Interviewer: The target is a DUF503 domain-containing protein from Sebaldella, possibly just one domain of it: MYVSVLKLKMKLPYSESLKDKRMVKNSVRDKIERNYKALVKEIDTQDNKKVLSLGVIYASSAQTNAEQQINKILEYLERNYDYEFYETEKYIEKF

The starting design is an 87-residue minibinder: QEDEDEEEELIEAFKELLKALFDFKAENKKKGGKDKEYFDEDALENVEEALKDLYEEYLERKGEEVSEDAIEDFLKKVQALVMRLFQ

Predicted complex (target, then binder):
């Protein structure tokens, strides 16, 4: 079984509260979980209303599928959200 | 055939168990990390046992040998993943 991980940060320049950030987080999580069957969690910057840090976890029996899905997820986010993405990290491990 | 559907169900169950582990870690951190060592060890053990059973079934579906070493290695990788992301 192959587990792939995408870590990223998004700058939220218009977020003025943790509630504003939570709305963006929930939107991103719901779309990714629904469209790509990946687990999405906020990591690192829970107390920073201007930065949303996410870990995205996908699993597959096929290595290429695990890798391709996190690549597709990143492309989806970049296309559908008008935020600056940075500190992007991808890795895959055989479990 | 049905083997692929069952494999996908095991992978989905794996992701649900991972979510439970992440929720566990998030809740403990929220309590300041020191006020008490209260950590629902029974719930954690239940999740780890479910992960063990899931991986055993996954290996059987793939036609691979089920061994205690393989199960232990899997659980260590799960724990390492949670710790890596939950920092």
């Amino acid at each position: 079984m192959y587990v792939s991980v995408l870590k990223l940060k998004m700058k939220l320049p218009y977020s003025e509260s943790l509630k504003d950030k939570r709305m963006v987080k929930n939107s991103v999580r719901d779309k990714i979980e629904r469209n790509y069957k990946a687990l999405v969690k906020e990591i690192d910057t829970q107390d920073n209303k201007k930065v949303l840090s996410l870990g995205v976890i996908y699993a597959s029996s096929a290595q290429t599928n695990a890798e391709q899905q996190i690549n597709k997820i990143l492309e989806y986010l970049e296309r559908n959200y008008d935020y600056e993405f940075y500190e992007t990290e991808k890795y895959i491990e055989k479990f | 055939q049905e083997d692929e559907d069952e494999e996908e169900e095991l992978i989905e169950a794996f992701k649900e168990l991972l979510k439970a582990l992440f929720d566990f870690k998030a809740e403990n951190k929220k309590k300041g990390g020191k006020d008490k060592e209260y950590f629902d060890e029974d719930a954690l053990e239940n999740v780890e046992e479910a992960l063990k059973d899931l991986y055993e079934e996954y290996l059987e579906r793939k036609g691979e040998e089920v061994s205690e070493d393989a199960i232990e290695d899997f659980l260590k990788k799960v724990q390492a993943l949670v710790m890596r992301l939950f920092q």

Where do they meet?

Designer: The binder's three helices lie against a site made mostly of strands. Helix 1 covers target V3, L39, K41, I57 and A59 to S61, helix 2 meets target M1 and F95, and helix 3 runs from there to target Y91 and K7. All structures and outcomes are computed rather than measured, with binding changes read from how a structure prediction model scores each variant's interface.

Interviewer: What comes of I11→Y and F22→Y in helix 1, with L81→V in helix 3?

Designer: A large predicted loss. Originally I11 rests on target A59, S60 and S61, F22 on target L39, K41 and I57, and L81 on target F95. The variant cannot be placed reliably, so no new contacts explain the result. The starting design remains the reference, our best so far.

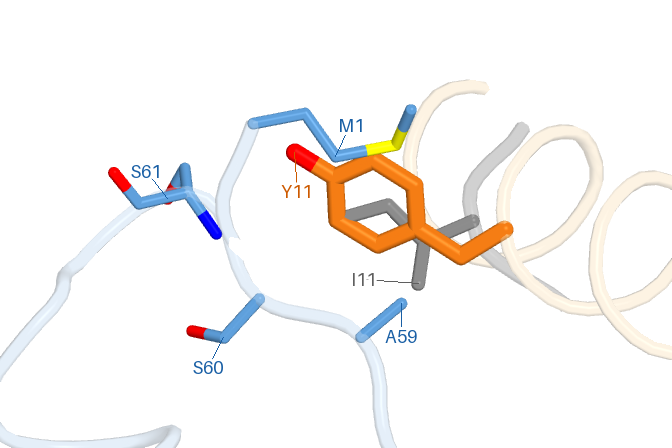
I11→Y beside target M1, A59, S60 and S61, with the old side chain gray, the new one orange and target residues blue. Here and below, any dashes link polar atoms that lie close in one sampled model; only those that persist from model to model count as bonds in the text.

Interviewer: And K15→Q in helix 1?

Designer: The modelled interface improves, making this the reference. Lysine hydrogen-bonds to the backbone of target K37. Glutamine keeps that bond, adds another to the target's A59 backbone, and lies against L39 and A59. Its amide can both donate and accept hydrogen bonds, which probably suits this exposed backbone.

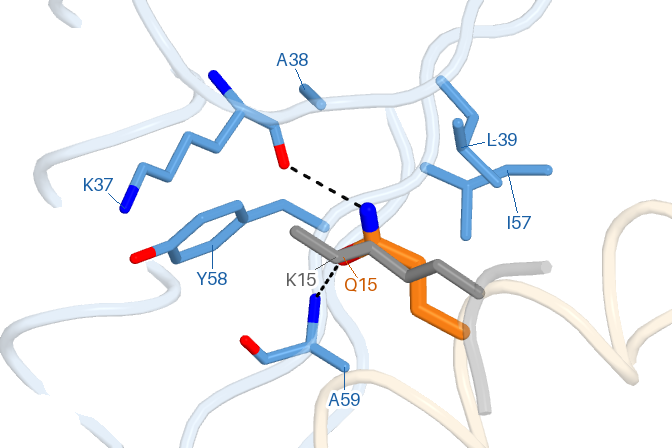
K15→Q with target K37, L39 and A59.

Interviewer: What about K19→G and A20→D in helix 1, plus D40→L in helix 2?

Designer: That variant is predicted to bind more tightly, and all three swaps enter the reference. K19 leans on target L39, whereas glycine only grazes L39 and K41. Binder positions 20 and 40 have no lasting target contact before or after, so the contacts leave this gain unexplained.

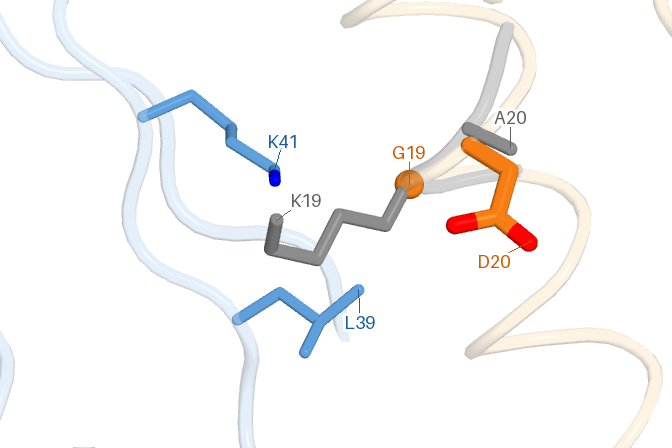
K19→G and A20→D near target L39 and K41.

Interviewer: How do F14→L in helix 1 and Q87→K at the binder's tail fare?

Designer: They are inferior by the score. F14 touches target M1, V3 and F95, and leucine no longer reaches F95. Either residue at 87 merely brushes target K7. Losing the contact between aromatic rings is a plausible cause, though this trial doesn't isolate it.

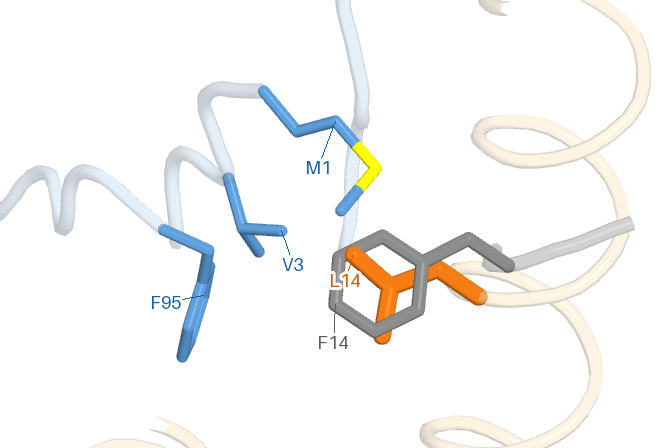
F14→L among target M1, V3 and F95.

Interviewer: Take I11→M in helix 1 with L81→K in helix 3.

Designer: The modelled interface deteriorates. Methionine keeps isoleucine's partners. In the reference, L81 spans target V3, V5, Y91, E93 and F95. Lysine forms a salt bridge with target E93 and bonds to the K94 backbone, but leaves V3, V5 and Y91. The polar gains may not repay that lost hydrophobic packing.

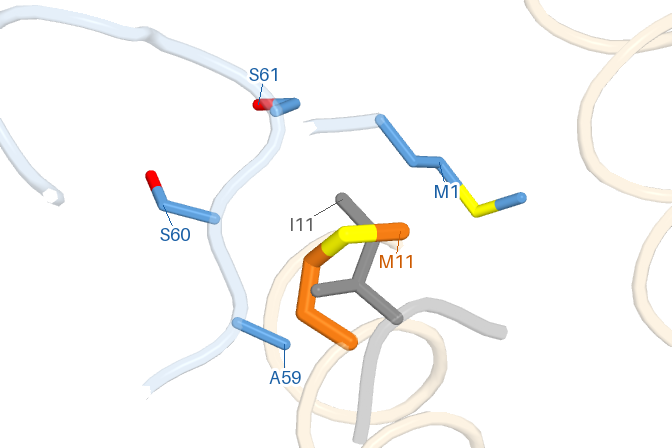
I11→M with target M1, A59, S60 and S61.

Interviewer: What happens with E7→R and D23→W in helix 1, and Y55→L in helix 2?

Designer: Binding is predicted to be much weaker. E7 only skims target S61, while arginine reaches target Y58 and the backbone of K37 and A59. However, tryptophan gives up D23's salt bridge to target K41, and leucine loses Y55's hold on target M1 and F95. Either loss could matter.

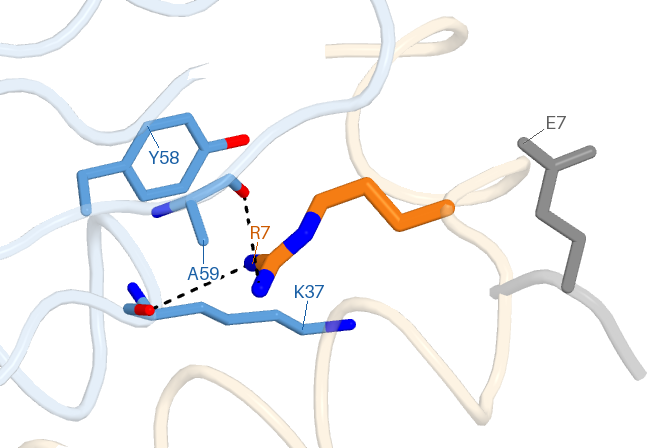
E7→R near target K37, Y58 and A59, with the old binder laid onto the new pose.

Interviewer: And L18→G in helix 1 with L85→F in helix 3?

Designer: Far inferior by the score, with no dependable placement. In the reference, L18 meets target V3, and L85 sits against target K7, I43 and I57. Glycine removes a side chain and tends to loosen helices, while phenylalanine adds bulk, but their effects can't be separated.

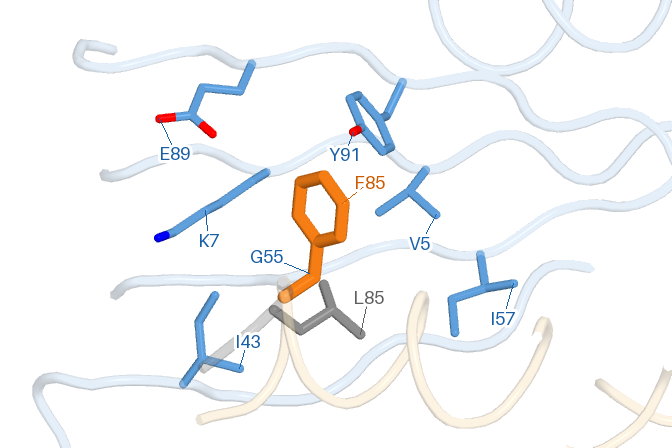
L85→F among target V5, K7, I43 and I57.

Interviewer: Suppose each helix takes a swap: E7→R, L54→H and R84→L.

Designer: The predicted loss is large, and the binder's position becomes uncertain. Beforehand, E7 is marginal to the site, L54 touches target M1, and R84 pairs with target E89 while lying on Y91. Histidine is more polar than L54, and leucine cannot form R84's salt bridge, so both may contribute.

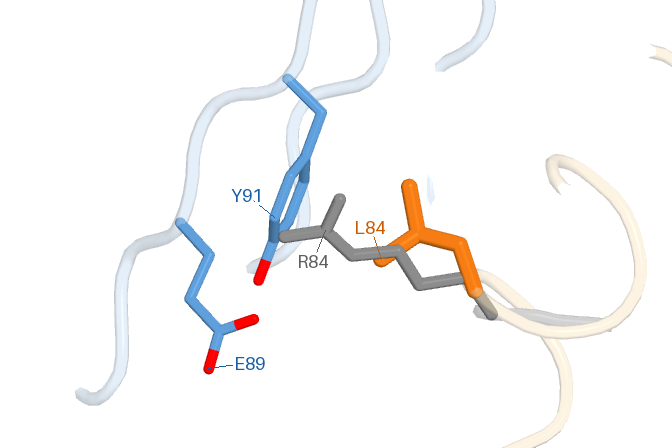
R84→L beside target E89 and Y91.

Interviewer: What of E7→T in helix 1, with R84→L and L85→F in helix 3?

Designer: The modelled interface deteriorates sharply. Threonine makes no lasting contact. L84 retains target Y91 and a backbone bond to K7, but loses the E89 salt bridge. F85 keeps target I43 and I57, trading K7 for V5 and G55. Lost charge pairing or crowding by the ring could be responsible.

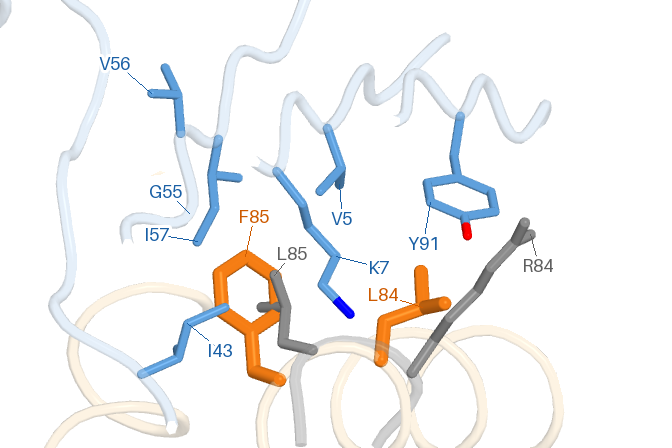
L85→F and R84→L with target V5, K7, I43, I57 and Y91.

Interviewer: How about V78→N and L85→I, both in helix 3?

Designer: Together they are predicted to diminish binding greatly. V78 rests on target F95, which polar asparagine hardly reaches. Isoleucine meets target V5 and bonds through its backbone to K7, but loses leucine's packing against K7, I43 and I57. Branching nearer the backbone may fit poorly here.

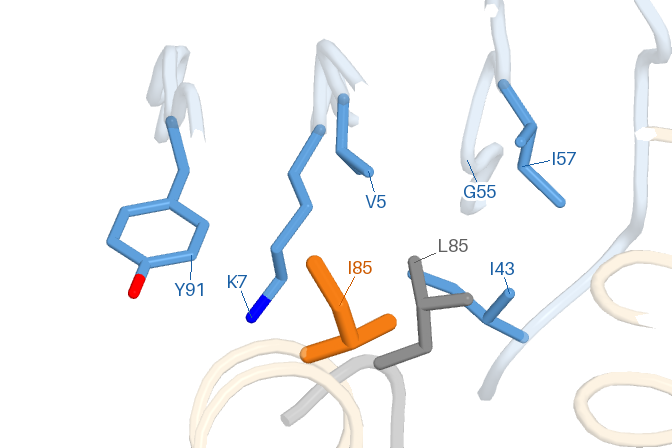
L85→I near target V5, K7, I43 and I57.

Interviewer: What does Y58→F do in helix 2?

Designer: The score is essentially unchanged, so the reference keeps tyrosine. Removing the hydroxyl costs a hydrogen bond to the backbone of target M1, but the ring still lies against that residue. The bond appears dispensable.

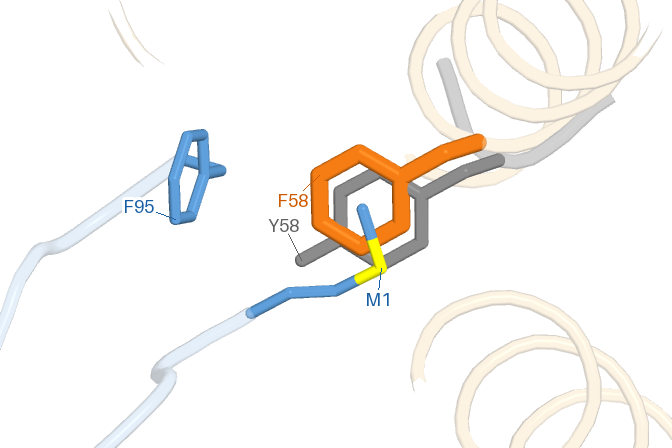
Y58→F beside target M1 and F95.

Interviewer: And E6→R with F22→T in helix 1?

Designer: The pair is predicted to boost binding and joins the reference. Position 6 stays clear of the target. F22 contacts target K41 and I43, while threonine keeps only K41. Elsewhere, binder L18 gains target I57, binder K29 forms a salt bridge with target D44, and binder Q87 gains a backbone bond to target K7, although L85 stops packing there. A smaller residue at 22 might let the helices settle differently, but neither swap is tested alone.

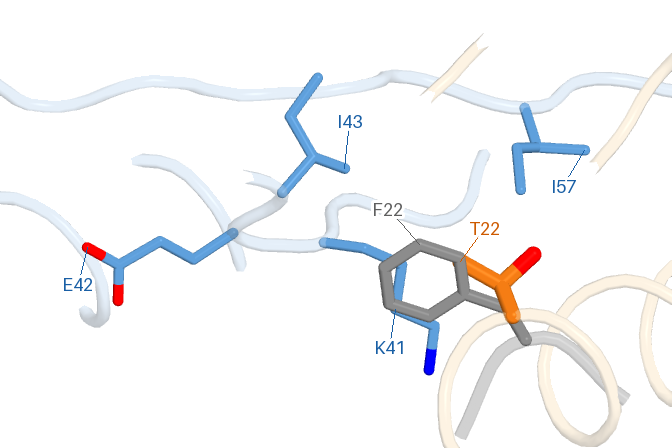
F22→T with target K41, I43 and I57.

Interviewer: Consider L44→I in helix 2, with V78→A and L85→M in helix 3.

Designer: Predicted binding holds level, and the reference stands. Position 44 remains off the interface, and alanine largely withdraws from target F95. Methionine preserves leucine's contacts with target V5, I43, I57 and Y91 and adds K7, so its flexible chain seems an adequate substitute.

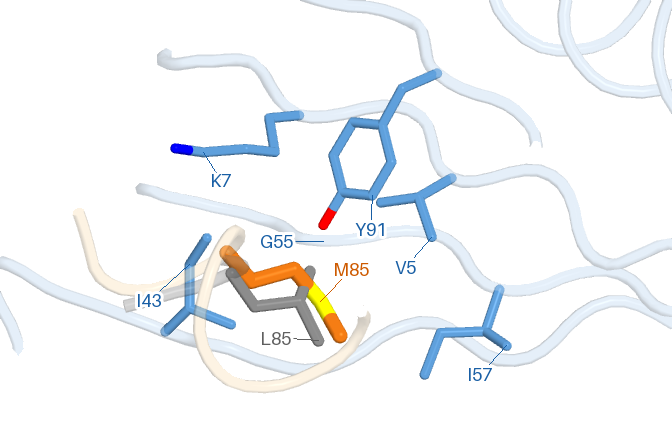
L85→M among target V5, K7, I43 and I57.

Interviewer: What if L85→M comes with K30→A in helix 1 and E64→K in a loop?

Designer: It ties with the reference by the score, and nothing carries forward. Binder K30 and E64 have no stable target partners; afterwards, A30 just brushes target Q46 and K64 still has none. Methionine again covers leucine's hydrophobic patch and adds a backbone bond to target K7.

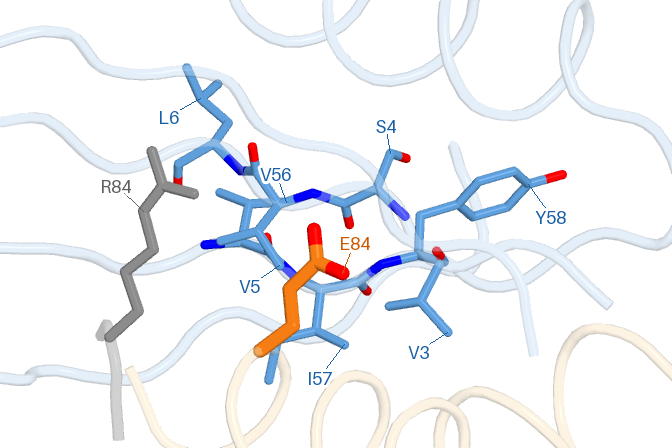
R84→E near target V3, V5 and I57, with the variant laid onto the earlier design's pose.

Interviewer: How does that swap's trial, F74→R with R84→E in helix 3, compare? In order it falls just before the K30→A trial, against the same reference.

Designer: It is a large predicted loss, with no trustworthy pose. F74 ordinarily lies on target F95, and R84 pairs with target E89. Arginine brings charge to an aromatic contact and glutamate would face a like charge, so either could be disruptive. The L85→M combinations on either side of it, by contrast, leave the score level.

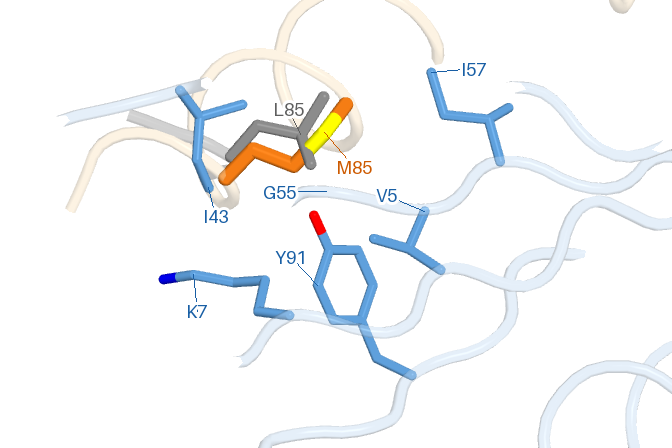
L85→M from the K30→A trial, with target V5, K7, I43, I57 and Y91.

Interviewer: What does R84→M do by itself in helix 3?

Designer: It is predicted to bind more weakly. Methionine keeps target Y91 and the backbone bond to K7, and adds V5, but cannot pair with E89. Binder K77 and L81 also lose packing against target E93. This isolated swap suggests that arginine's charge is worth more here than extra hydrophobic contact.

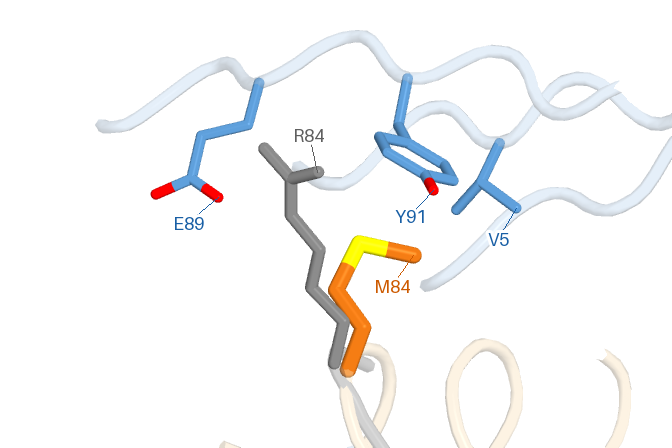
R84→M beside target V5, E89 and Y91.

Interviewer: And F14→K alone in helix 1?

Designer: The modelled interface deteriorates. Lysine keeps none of phenylalanine's contacts with target M1, V3 and F95, and the binder shifts. Its I11 leaves target M1, A59 and S60, while new salt bridges form to target K41 and D44. A charge seems ill suited to this hydrophobic patch.

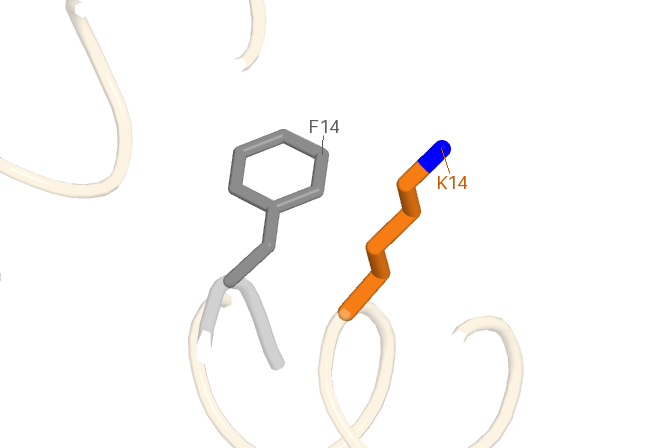
F14→K with the old binder laid onto the new pose and no target residue near enough to draw.

Interviewer: What follows from E16→Q in helix 1 and F74→M in helix 3?

Designer: No appreciable change in the score, so the reference stays. Either residue at 16 only skims target L39. Methionine takes over phenylalanine's contact with target F95, suggesting that a nonpolar chain can serve at 74 without a ring.

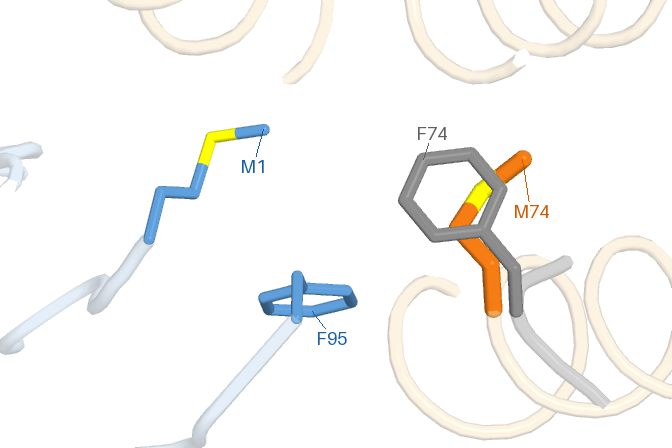
F74→M near target M1 and F95.

Interviewer: How do A26→L in helix 1 and L85→M in helix 3 fare?

Designer: Predicted binding is about the same, and neither is adopted. Leucine reaches target I43, which alanine does not, and methionine retains target V5, I43 and I57. The added contact brings no evident benefit.

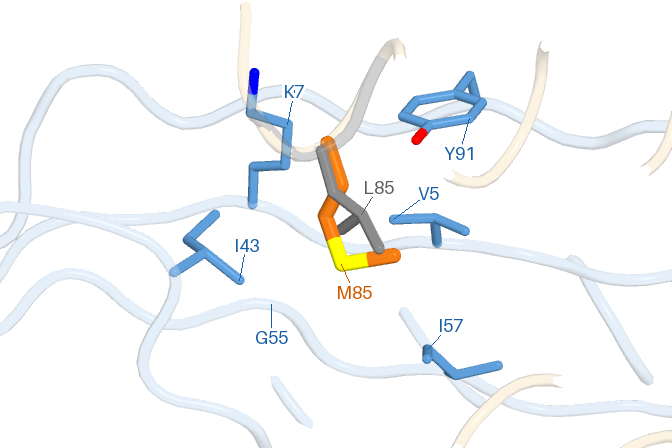
L85→M beside target V5, I43, I57 and Y91.

Interviewer: Which design is best overall?

Designer: The one carrying E6→R, K15→Q, K19→G, A20→D, F22→T and D40→L. It is far superior to the start by the score, and its interface is confidently predicted.

Its sequence is: QEDEDREEELIEAFQELLGDLTDFKAENKKKGGKDKEYFLEDALENVEEALKDLYEEYLERKGEEVSEDAIEDFLKKVQALVMRLFQ

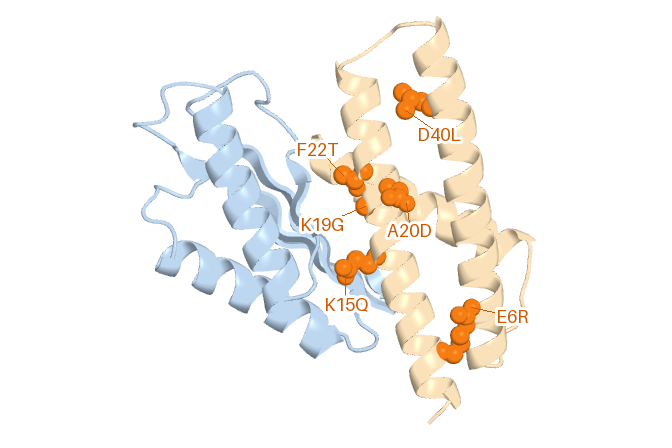
The final complex, with the target pale blue, the binder pale orange and side chains that differ from the start as orange spheres.

Interviewer: So what does this target want from a binder?

Designer: The predictions favor hydrophobic cover over target M1, V3 and F95, supplied by an aromatic F14 together with binder I11, L18, L54, Y55, Y58, F74, V78 and L81. At binder position 85, leucine or methionine suits target V5, I43 and I57.

Around that core they favor matched polar groups: glutamine at 15 for the target's K37 and A59 backbone, and arginine at 84 for target E89. Binder D23, K29 and K77 pair with target K41, D44 and E93 respectively, though their separate worth is untested. Threonine is accommodated at 22, and Y58's hydroxyl appears optional.

The predictions argue against lysine at 14 and against removing the positive charge at 84. With less certainty, because those swaps come in combinations, they also disfavor charge at 74 or 81, glycine at 18, and phenylalanine or isoleucine at 85.